User: The target is a transcriptional repressor from Actinomycetota, possibly just one domain of it: MSRSNPRVLNTLERAGGFASAQEIYRLMQREGESIGLTTVYRSLQSLASEKIVDILRRDDGEAIFRLCGGAHHHHLVCKGCGDTVEIEGGEVEKWAKVIAEEYGFRDVGHTAEIFGLCEKC

The starting design is an 80-residue minibinder: SPRALRRARLLRLAREKLEAIKAETAGEGYSLMEEALMVLDRVGGFPSAKERDRLEAAFEENPNMTEEEAIEVVAEIALN

Computed backbone of the complex, before any changes:
Amino acid sequence: MSRSNPRVLNTLERAGGFASAQEIYRLMQREGESIGLTTVYRSLQSLASEKIVDILRRDDGEAIFRLCGGAHHHHLVCKGCGDTVEIEGGEVEKWAKVIAEEYGFRDVGHTAEIFGLCEKC
Amino acid sequence: SPRALRRARLLRLAREKLEAIKAETAGEGYSLMEEALMVLDRVGGFPSAKERDRLEAAFEENPNMTEEEAIEVVAEIALN
Repeated sequence: MSRSNPRVLNTLERAGGFASAQEIYRLMQREGESIGLTTVYRSLQSLASEKIVDILRRDDGEAIFRLCGGAHHHHLVCKGCGDTVEIEGGEVEKWAKVIAEEYGFRDVGHTAEIFGLCEKC
Repeated sequence: SPRALRRARLLRLAREKLEAIKAETAGEGYSLMEEALMVLDRVGGFPSAKERDRLEAAFEENPNMTEEEAIEVVAEIALN
């Protein structure tokens, strides 16, 4: 595992466990990291091959990387104004594991966002 | 031919993505090679190590790579 993998992984975690290579690169540049975009792609490939992250696709074709099996940051989003609260997904994760075991599924993942209206809306 | 049609489609798409990426990243200091890598990601799927090496090699062979030349390189890599 290269020295870049832990730094890229940590950045993905801080981004909420969901980010493109470009988004990770931007965050690392803003924090003063001396890392190239190609190194970010290489690290994400390595993390994906090790099953530490999943690869998904945005509508524009861009690859999105999601942390596997770890703590996820989930969002509570106001439909009125867009205010967003980061929430811990521990209970949802526990429920998902129970359901997966009940139906005999393996290699399970989930995503969860909650939409509603905030106090100001 | 089917290959020629796929190549034409890839060229159009790569050109569109490059324009979008340049607008999105204006002033952020991305090199043309980095922009081409982001285009490849979008048109060819997540780039493999081999695909990244091919892109880097193309830029090493042509230090004065133009945007149109980069579009052609990306399309050829994505066409496989």

Where do they meet?

Advisor: The binder's second helix and the following loop cover target Leu37, Thr38 and Tyr41, and reach a strand-and-loop region spanning Ile55 to Phe65, which includes acidic Asp60 and Glu62. The binder's first helix approaches target Arg26, and its third faces target Arg42 and Gln45. All structures and binding changes here are computed predictions, unconfirmed by measurement.

User: What does p.Glu34Leu + p.Gly45Trp do to the binder?

Advisor: This candidate is predicted to bind far worse. Binder Glu34, in helix 2, originally rests against target Leu37, while loop residue Gly45 grazes target Arg57. No reliable pose emerges afterward. Bulky tryptophan might strain the loop, but either substitution could be responsible.

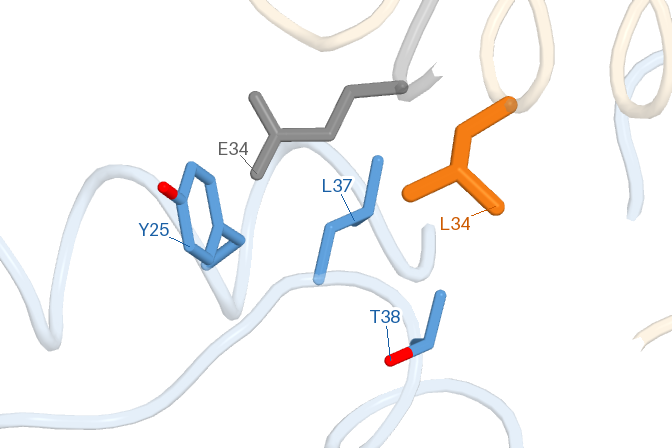
p.Glu34Leu is overlaid on the parent pose, with the old side chain gray, the new one orange, and target Tyr25, Leu37 and Thr38 blue. In every panel, a dashed line is a polar contact in that particular model; only those that persist from model to model count as bonds in the text.

User: What about p.Arg42Gln + p.Ala49Tyr?

Advisor: The pair is predicted to impair binding severely. Binder Arg42, in helix 2, forms salt bridges with target Asp60 and Glu62 and a hydrogen bond with Gln22; binder Ala49, in helix 3, only brushes target Gln45. Neutral glutamine cannot replace that charge pairing, a plausible cost, although the new complex is too uncertain to interpret.

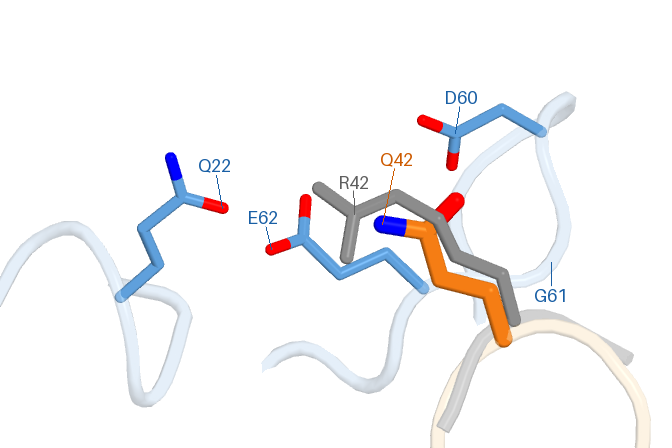
p.Arg42Gln is overlaid on the parent pose beside target Gln22, Asp60, Gly61 and Glu62.

User: And p.Gly45Asp + p.Ser48Arg, in the loop after helix 2?

Advisor: It underperforms badly in silico. Before and after, binder position 45 scarcely reaches target Arg57, and position 48 scarcely reaches target Gln45. These contacts do not explain the drop.

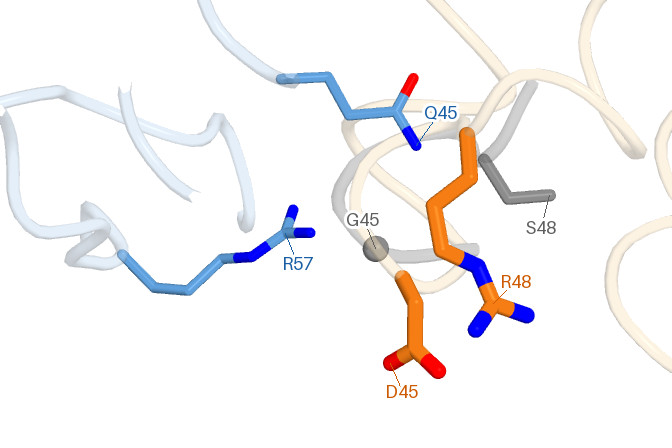
p.Gly45Asp + p.Ser48Arg appears with target Gln45 and Arg57.

User: How does p.Glu24Asp + p.Asp41Ser fare?

Advisor: It is predicted to bind much worse, with no dependable pose. Binder Glu24, in helix 1, normally pairs with target Arg26. Binder Asp41, in helix 2, hydrogen-bonds to target Tyr41 and the Ala63 backbone, while its own backbone bonds to target Arg57. Both replacements are shorter and may fall short of their partners.

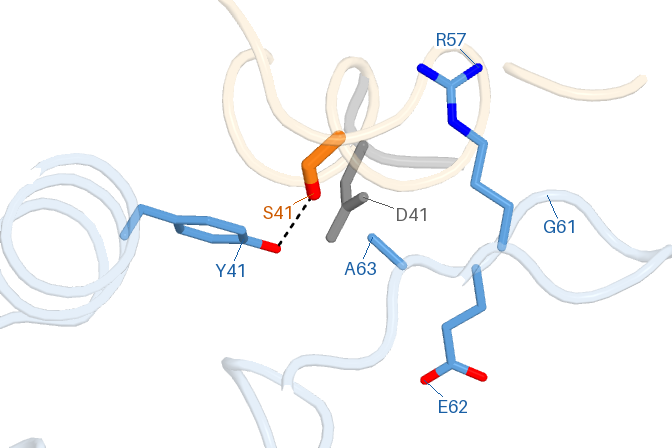
p.Asp41Ser is shown among target Tyr41, Arg57, Glu62 and Ala63.

User: What happens with p.Glu24Gln + p.Phe46Ala?

Advisor: This candidate is predicted to bind worse. Binder Gln24 gives up the salt bridge to target Arg26. In the binder's loop, Phe46 nestles against target Tyr41, Gln45, Ile55, Ala63 and Phe65, packing that alanine loses. New hydrogen bonds from the backbone of binder Ala46 and Pro47 to target Gln45 apparently do not compensate.

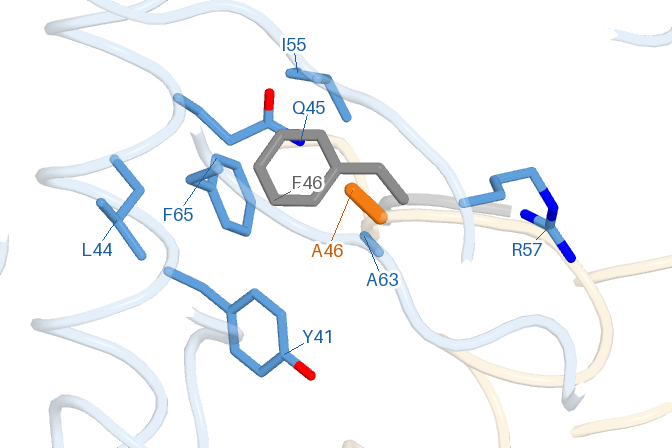
p.Phe46Ala faces target Tyr41, Gln45, Ile55, Ala63 and Phe65.

User: What about p.Asp41Leu + p.Arg42Asn?

Advisor: Together they are predicted to impair binding greatly, and the binder cannot be placed reliably. Leucine lacks aspartate's ability to hydrogen-bond with target Tyr41, and asparagine has no charge to offer target Asp60 and Glu62. Either loss could matter.

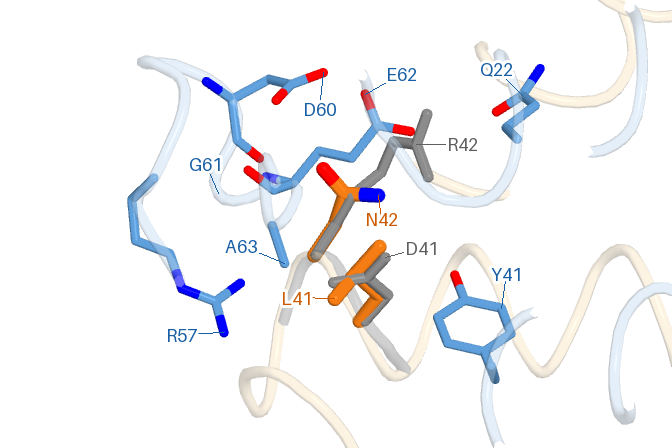
p.Asp41Leu + p.Arg42Asn is overlaid on the parent pose near target Tyr41, Arg57, Asp60 and Glu62.

User: And p.Lys17Gly + p.Glu56Tyr?

Advisor: In silico, it underperforms by a wide margin. Binder Lys17, in helix 1, donates a hydrogen bond to the backbone of target Asp60, while Glu56, in helix 3, skims target Thr38. Glycine removes that donor and may loosen the helix, but without a trustworthy pose the cause stays open.

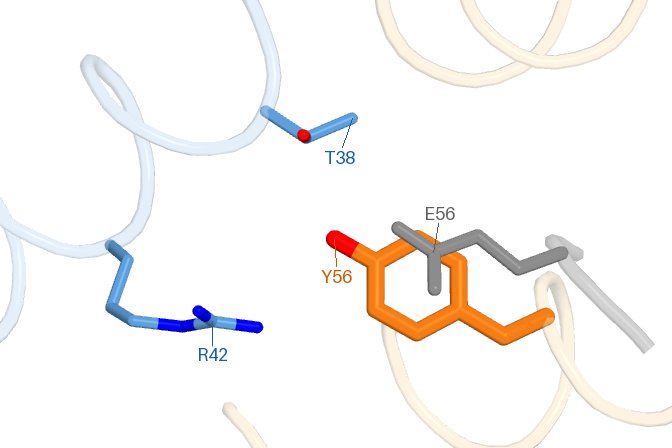
p.Glu56Tyr is drawn with target Thr38 and Arg42.

User: How about p.Arg42Asn + p.Gly45Gln?

Advisor: It is predicted to bind far worse, and its placement is uncertain. The binder loses the charge facing target Asp60 and Glu62 and adds a side chain near target Arg57. The pattern suggests that binder Arg42 matters, though it has not changed alone.

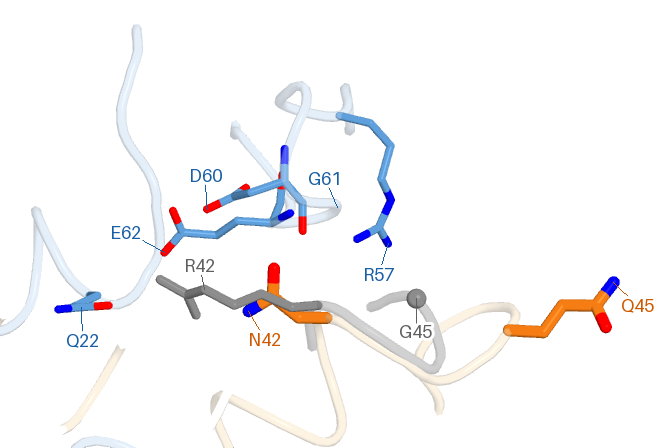
p.Arg42Asn + p.Gly45Gln is overlaid on the parent pose by target Gln22, Arg57, Asp60 and Glu62.

User: What does p.Lys17Gln + p.Asp41Pro do?

Advisor: The combination is predicted to impair binding sharply, leaving no credible pose. Proline may distort helix 2, and its ring cannot hydrogen-bond to target Tyr41 or Ala63. Glutamine may also miss lysine's contact with the target Asp60 backbone.

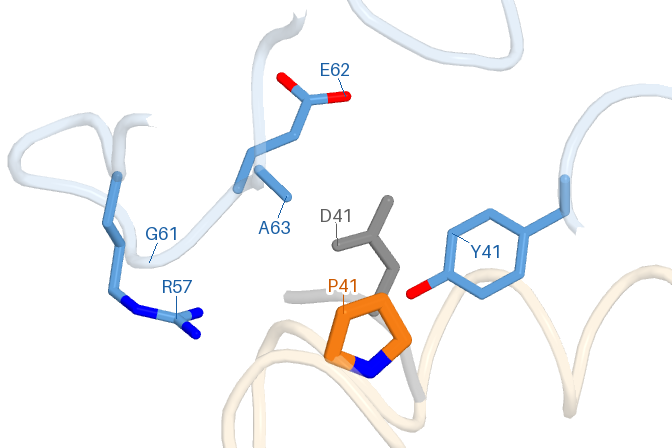
p.Asp41Pro appears beside target Tyr41, Arg57, Glu62 and Ala63.

User: And p.Asp41Glu + p.Gly45Leu?

Advisor: It is predicted to bind about as well as the parent sequence. Binder Glu41 preserves aspartate's hydrogen bonds and adds packing against target Glu62 and Ala63, while Leu45 hardly meets target Arg57. The backbone of binder Gly44 gains a bond to that arginine, but binder Arg42 loses its salt bridge to target Asp60. These effects may cancel, and the starting design remains the parent sequence.

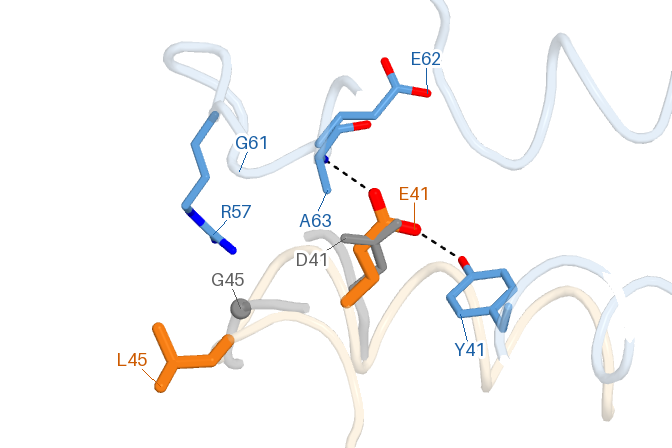
p.Asp41Glu + p.Gly45Leu is shown with target Tyr41, Arg57, Glu62 and Ala63.

User: What comes of p.Glu24Val + p.Tyr30Arg?

Advisor: This candidate underperforms heavily in silico. Binder Val24 cannot form glutamate's salt bridge with target Arg26. Binder Arg30, in the loop after helix 1, lies against target Tyr25 as tyrosine does, but brings positive charge close to Arg26. Trading attraction for repulsion is a likely explanation.

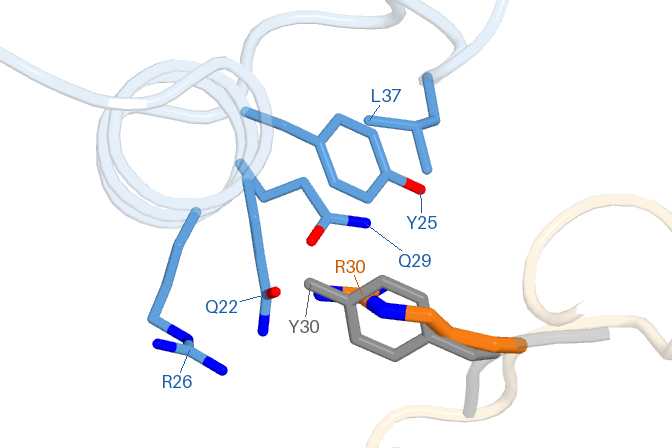
p.Tyr30Arg is drawn near target Tyr25, Arg26 and Leu37.

User: How does p.Glu34Asp + p.Phe46Leu fare?

Advisor: It is predicted to bind better and becomes the parent sequence. Binder Asp34 still rests against target Leu37. Binder Leu46 keeps contact with target Tyr41, Gln45, Ile55 and Phe65 but not Ala63, and binder Arg52 stops packing against target Tyr41. Leucine seems sufficient for this largely hydrophobic patch, yet the contacts explain neither the gain nor which substitution supplies it.

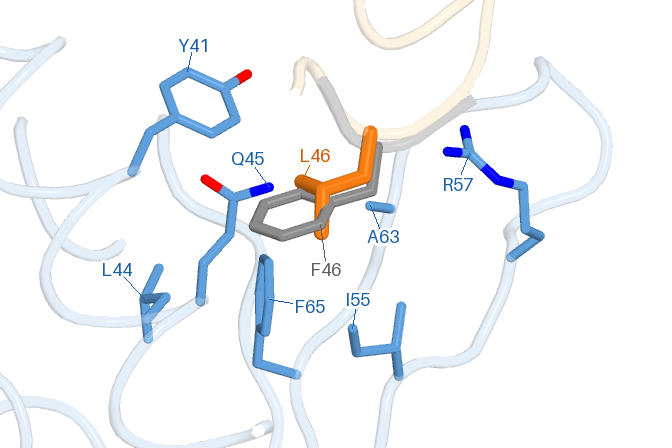
p.Phe46Leu faces target Tyr41, Gln45, Ile55, Ala63 and Phe65.

User: What does p.Asp41Glu + p.Gly45Leu do on this parent sequence?

Advisor: Here it is predicted to bind far worse, with no reliable pose. In this parent, binder Asp41 also forms a salt bridge with target Arg57, which a longer side chain might disturb. Whatever the cause, a pair that is neutral in one background can be costly in another.

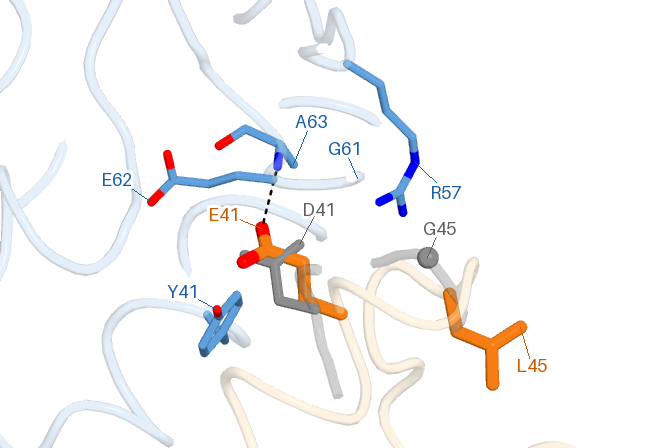
p.Asp41Glu + p.Gly45Leu appears among target Tyr41, Arg57, Glu62 and Ala63.

User: What about p.Arg15Glu + p.Arg52Met?

Advisor: The pair is predicted to improve binding, and both substitutions join the parent sequence. Binder position 15, in helix 1, has no lasting target contact either way. In helix 3, binder Arg52 lies against target Arg42 and hydrogen-bonds to Gln45; methionine loses that bond but packs against target Tyr41 and Arg42. Binder Asp53 and Glu56 gain salt bridges to target Arg42, while binder Leu46 loses contact with target Ile55. Removing a positive neighbor may help the target arginine pair with these acids, though neither substitution is isolated.

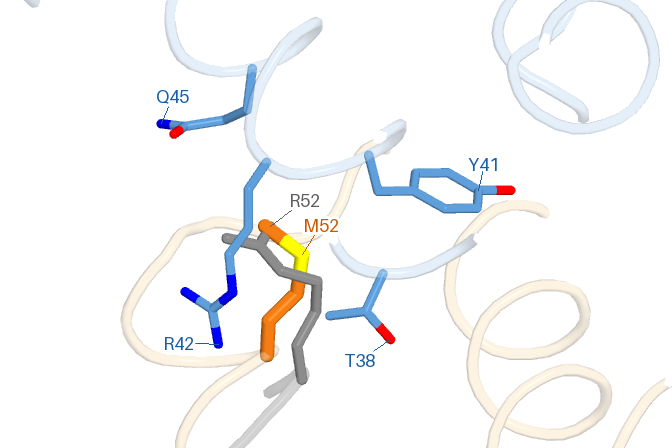
p.Arg52Met is shown with target Thr38, Tyr41, Arg42 and Gln45.

User: And p.Asp41Glu + p.Pro47Ile?

Advisor: It greatly underperforms the new parent sequence in silico. Binder Glu41 retains the hydrogen bonds but lacks the salt bridge to target Arg57. Loop residue Ile47 touches target Tyr41, as proline does, and adds a backbone bond to Gln45. Binder Leu46 trades target Tyr41 and Phe65 for Ile55. The losses may outweigh the gains, which include contacts from binder Met52 and Glu56 to target Thr38.

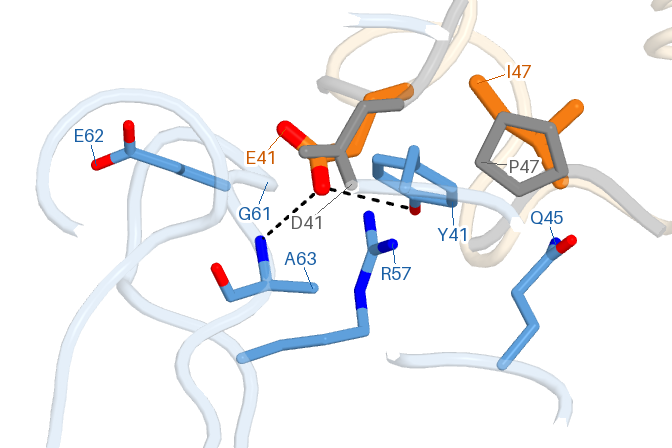
p.Asp41Glu + p.Pro47Ile is drawn beside target Tyr41, Gln45, Arg57 and Ala63.

User: What happens with p.Leu37Pro + p.Gly45Asp?

Advisor: This is predicted to impair binding severely. Binder Leu37, in helix 2, spans target Leu37, Thr38 and Tyr41, whereas proline reaches only Tyr41. Binder Asp34 also loses target Leu37, although Met52 picks up target Thr38. Binder Asp45 remains marginal to target Arg57. Reduced packing and a disturbed helix are plausible causes, but the loop substitution may contribute.

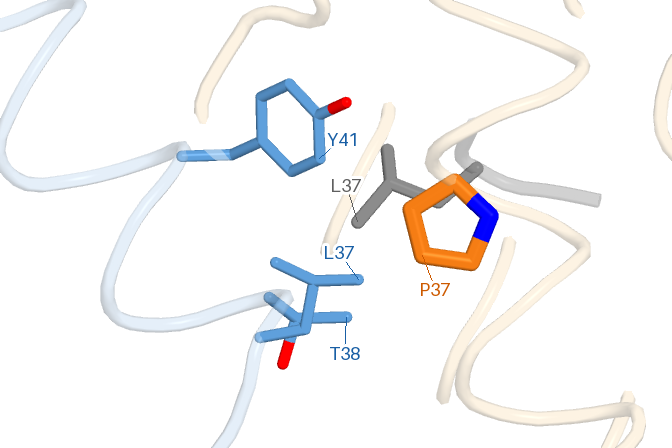
p.Leu37Pro faces target Leu37, Thr38 and Tyr41.

User: How about p.Asp41Glu + p.Arg42Tyr?

Advisor: The candidate is predicted to bind much worse. Binder Tyr42 merely brushes target Arg57 and Asp60, forfeiting arginine's salt bridges to Asp60 and Glu62. Binder Glu41 lacks the bridge to target Arg57, and binder Lys17 releases the target Asp60 backbone. Added packing of binder Leu46 against target Ile55, and Met52 against target Gln45, seems a poor exchange for that polar network.

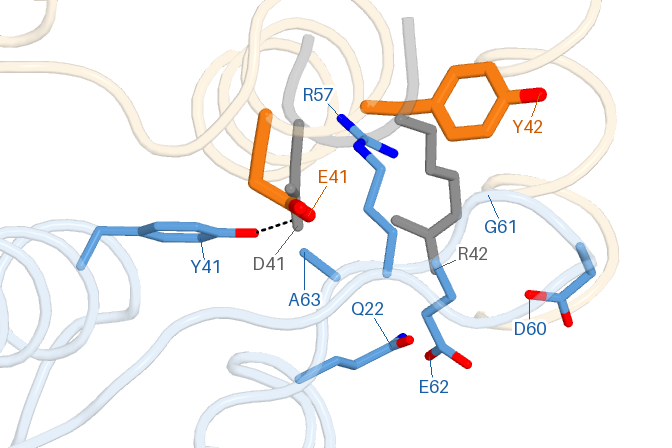
p.Asp41Glu + p.Arg42Tyr appears with target Tyr41, Arg57, Asp60 and Glu62.

User: And p.Glu51Gln + p.Glu67Asp?

Advisor: Predicted binding is essentially unchanged, so the parent sequence stays. Binder positions 51, in helix 3, and 67, in helix 4, make no persistent target contact before or after, which fits that result.

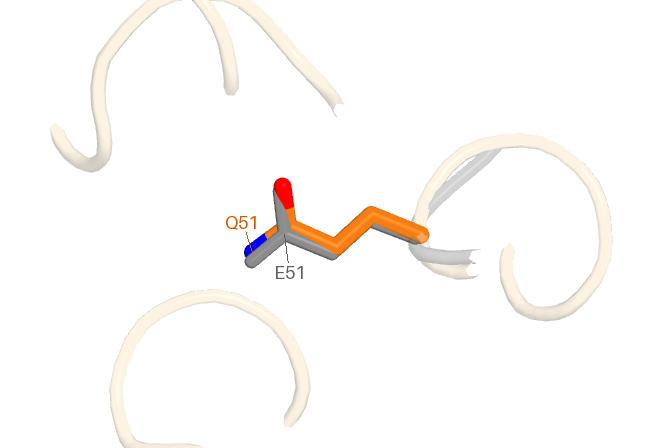
p.Glu51Gln is shown with no target residue near enough to draw.

User: Which design is best overall?

Advisor: It carries p.Arg15Glu + p.Glu34Asp + p.Phe46Leu + p.Arg52Met and is predicted to bind far better than the start, with a confidently modelled interface. Its sequence is: SPRALRRARLLRLAEEKLEAIKAETAGEGYSLMDEALMVLDRVGGLPSAKEMDRLEAAFEENPNMTEEEAIEVVAEIALN

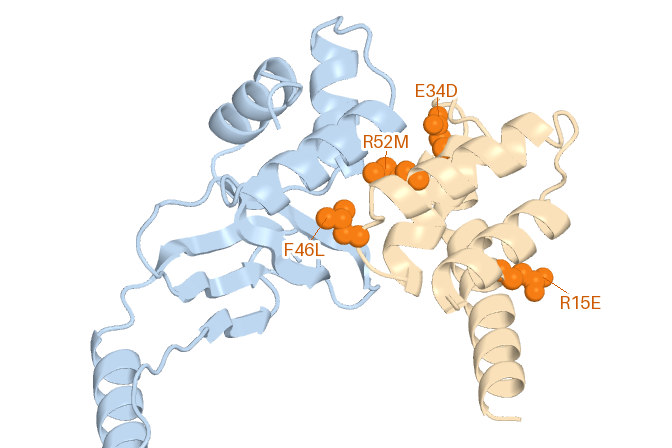
The whole final complex shows the target in pale blue, the binder in pale orange, and side chains that differ from the start as orange spheres.

User: What does this target want from a binder?

Advisor: The predictions favor a packed center flanked by complementary charges, though paired substitutions make each position's role an inference. Binder Leu37, Leu46, Pro47 and Met52 supply nonpolar side chains around target Tyr41, while binder Tyr30, Asp34 and Met38 help cover target Leu37.

At binder position 41, they favor aspartate, which links target Tyr41, Arg57 and Ala63; glutamate is tolerated only in the starting background. Binder Arg42 meets acidic target Asp60 and Glu62, with binder Lys17 bonding to the backbone nearby. Acids suit the target's other arginines: binder Glu28 faces target Arg26, and binder Asp53 and Glu56 face target Arg42.

The predictions argue against proline in helix 2, removing the charges at binder positions 41 and 42, shrinking position 46 to alanine, and placing positive charge beside target Arg26. Glycine remains the safest choice at binder position 45, since no candidate replacing it is predicted to bind better.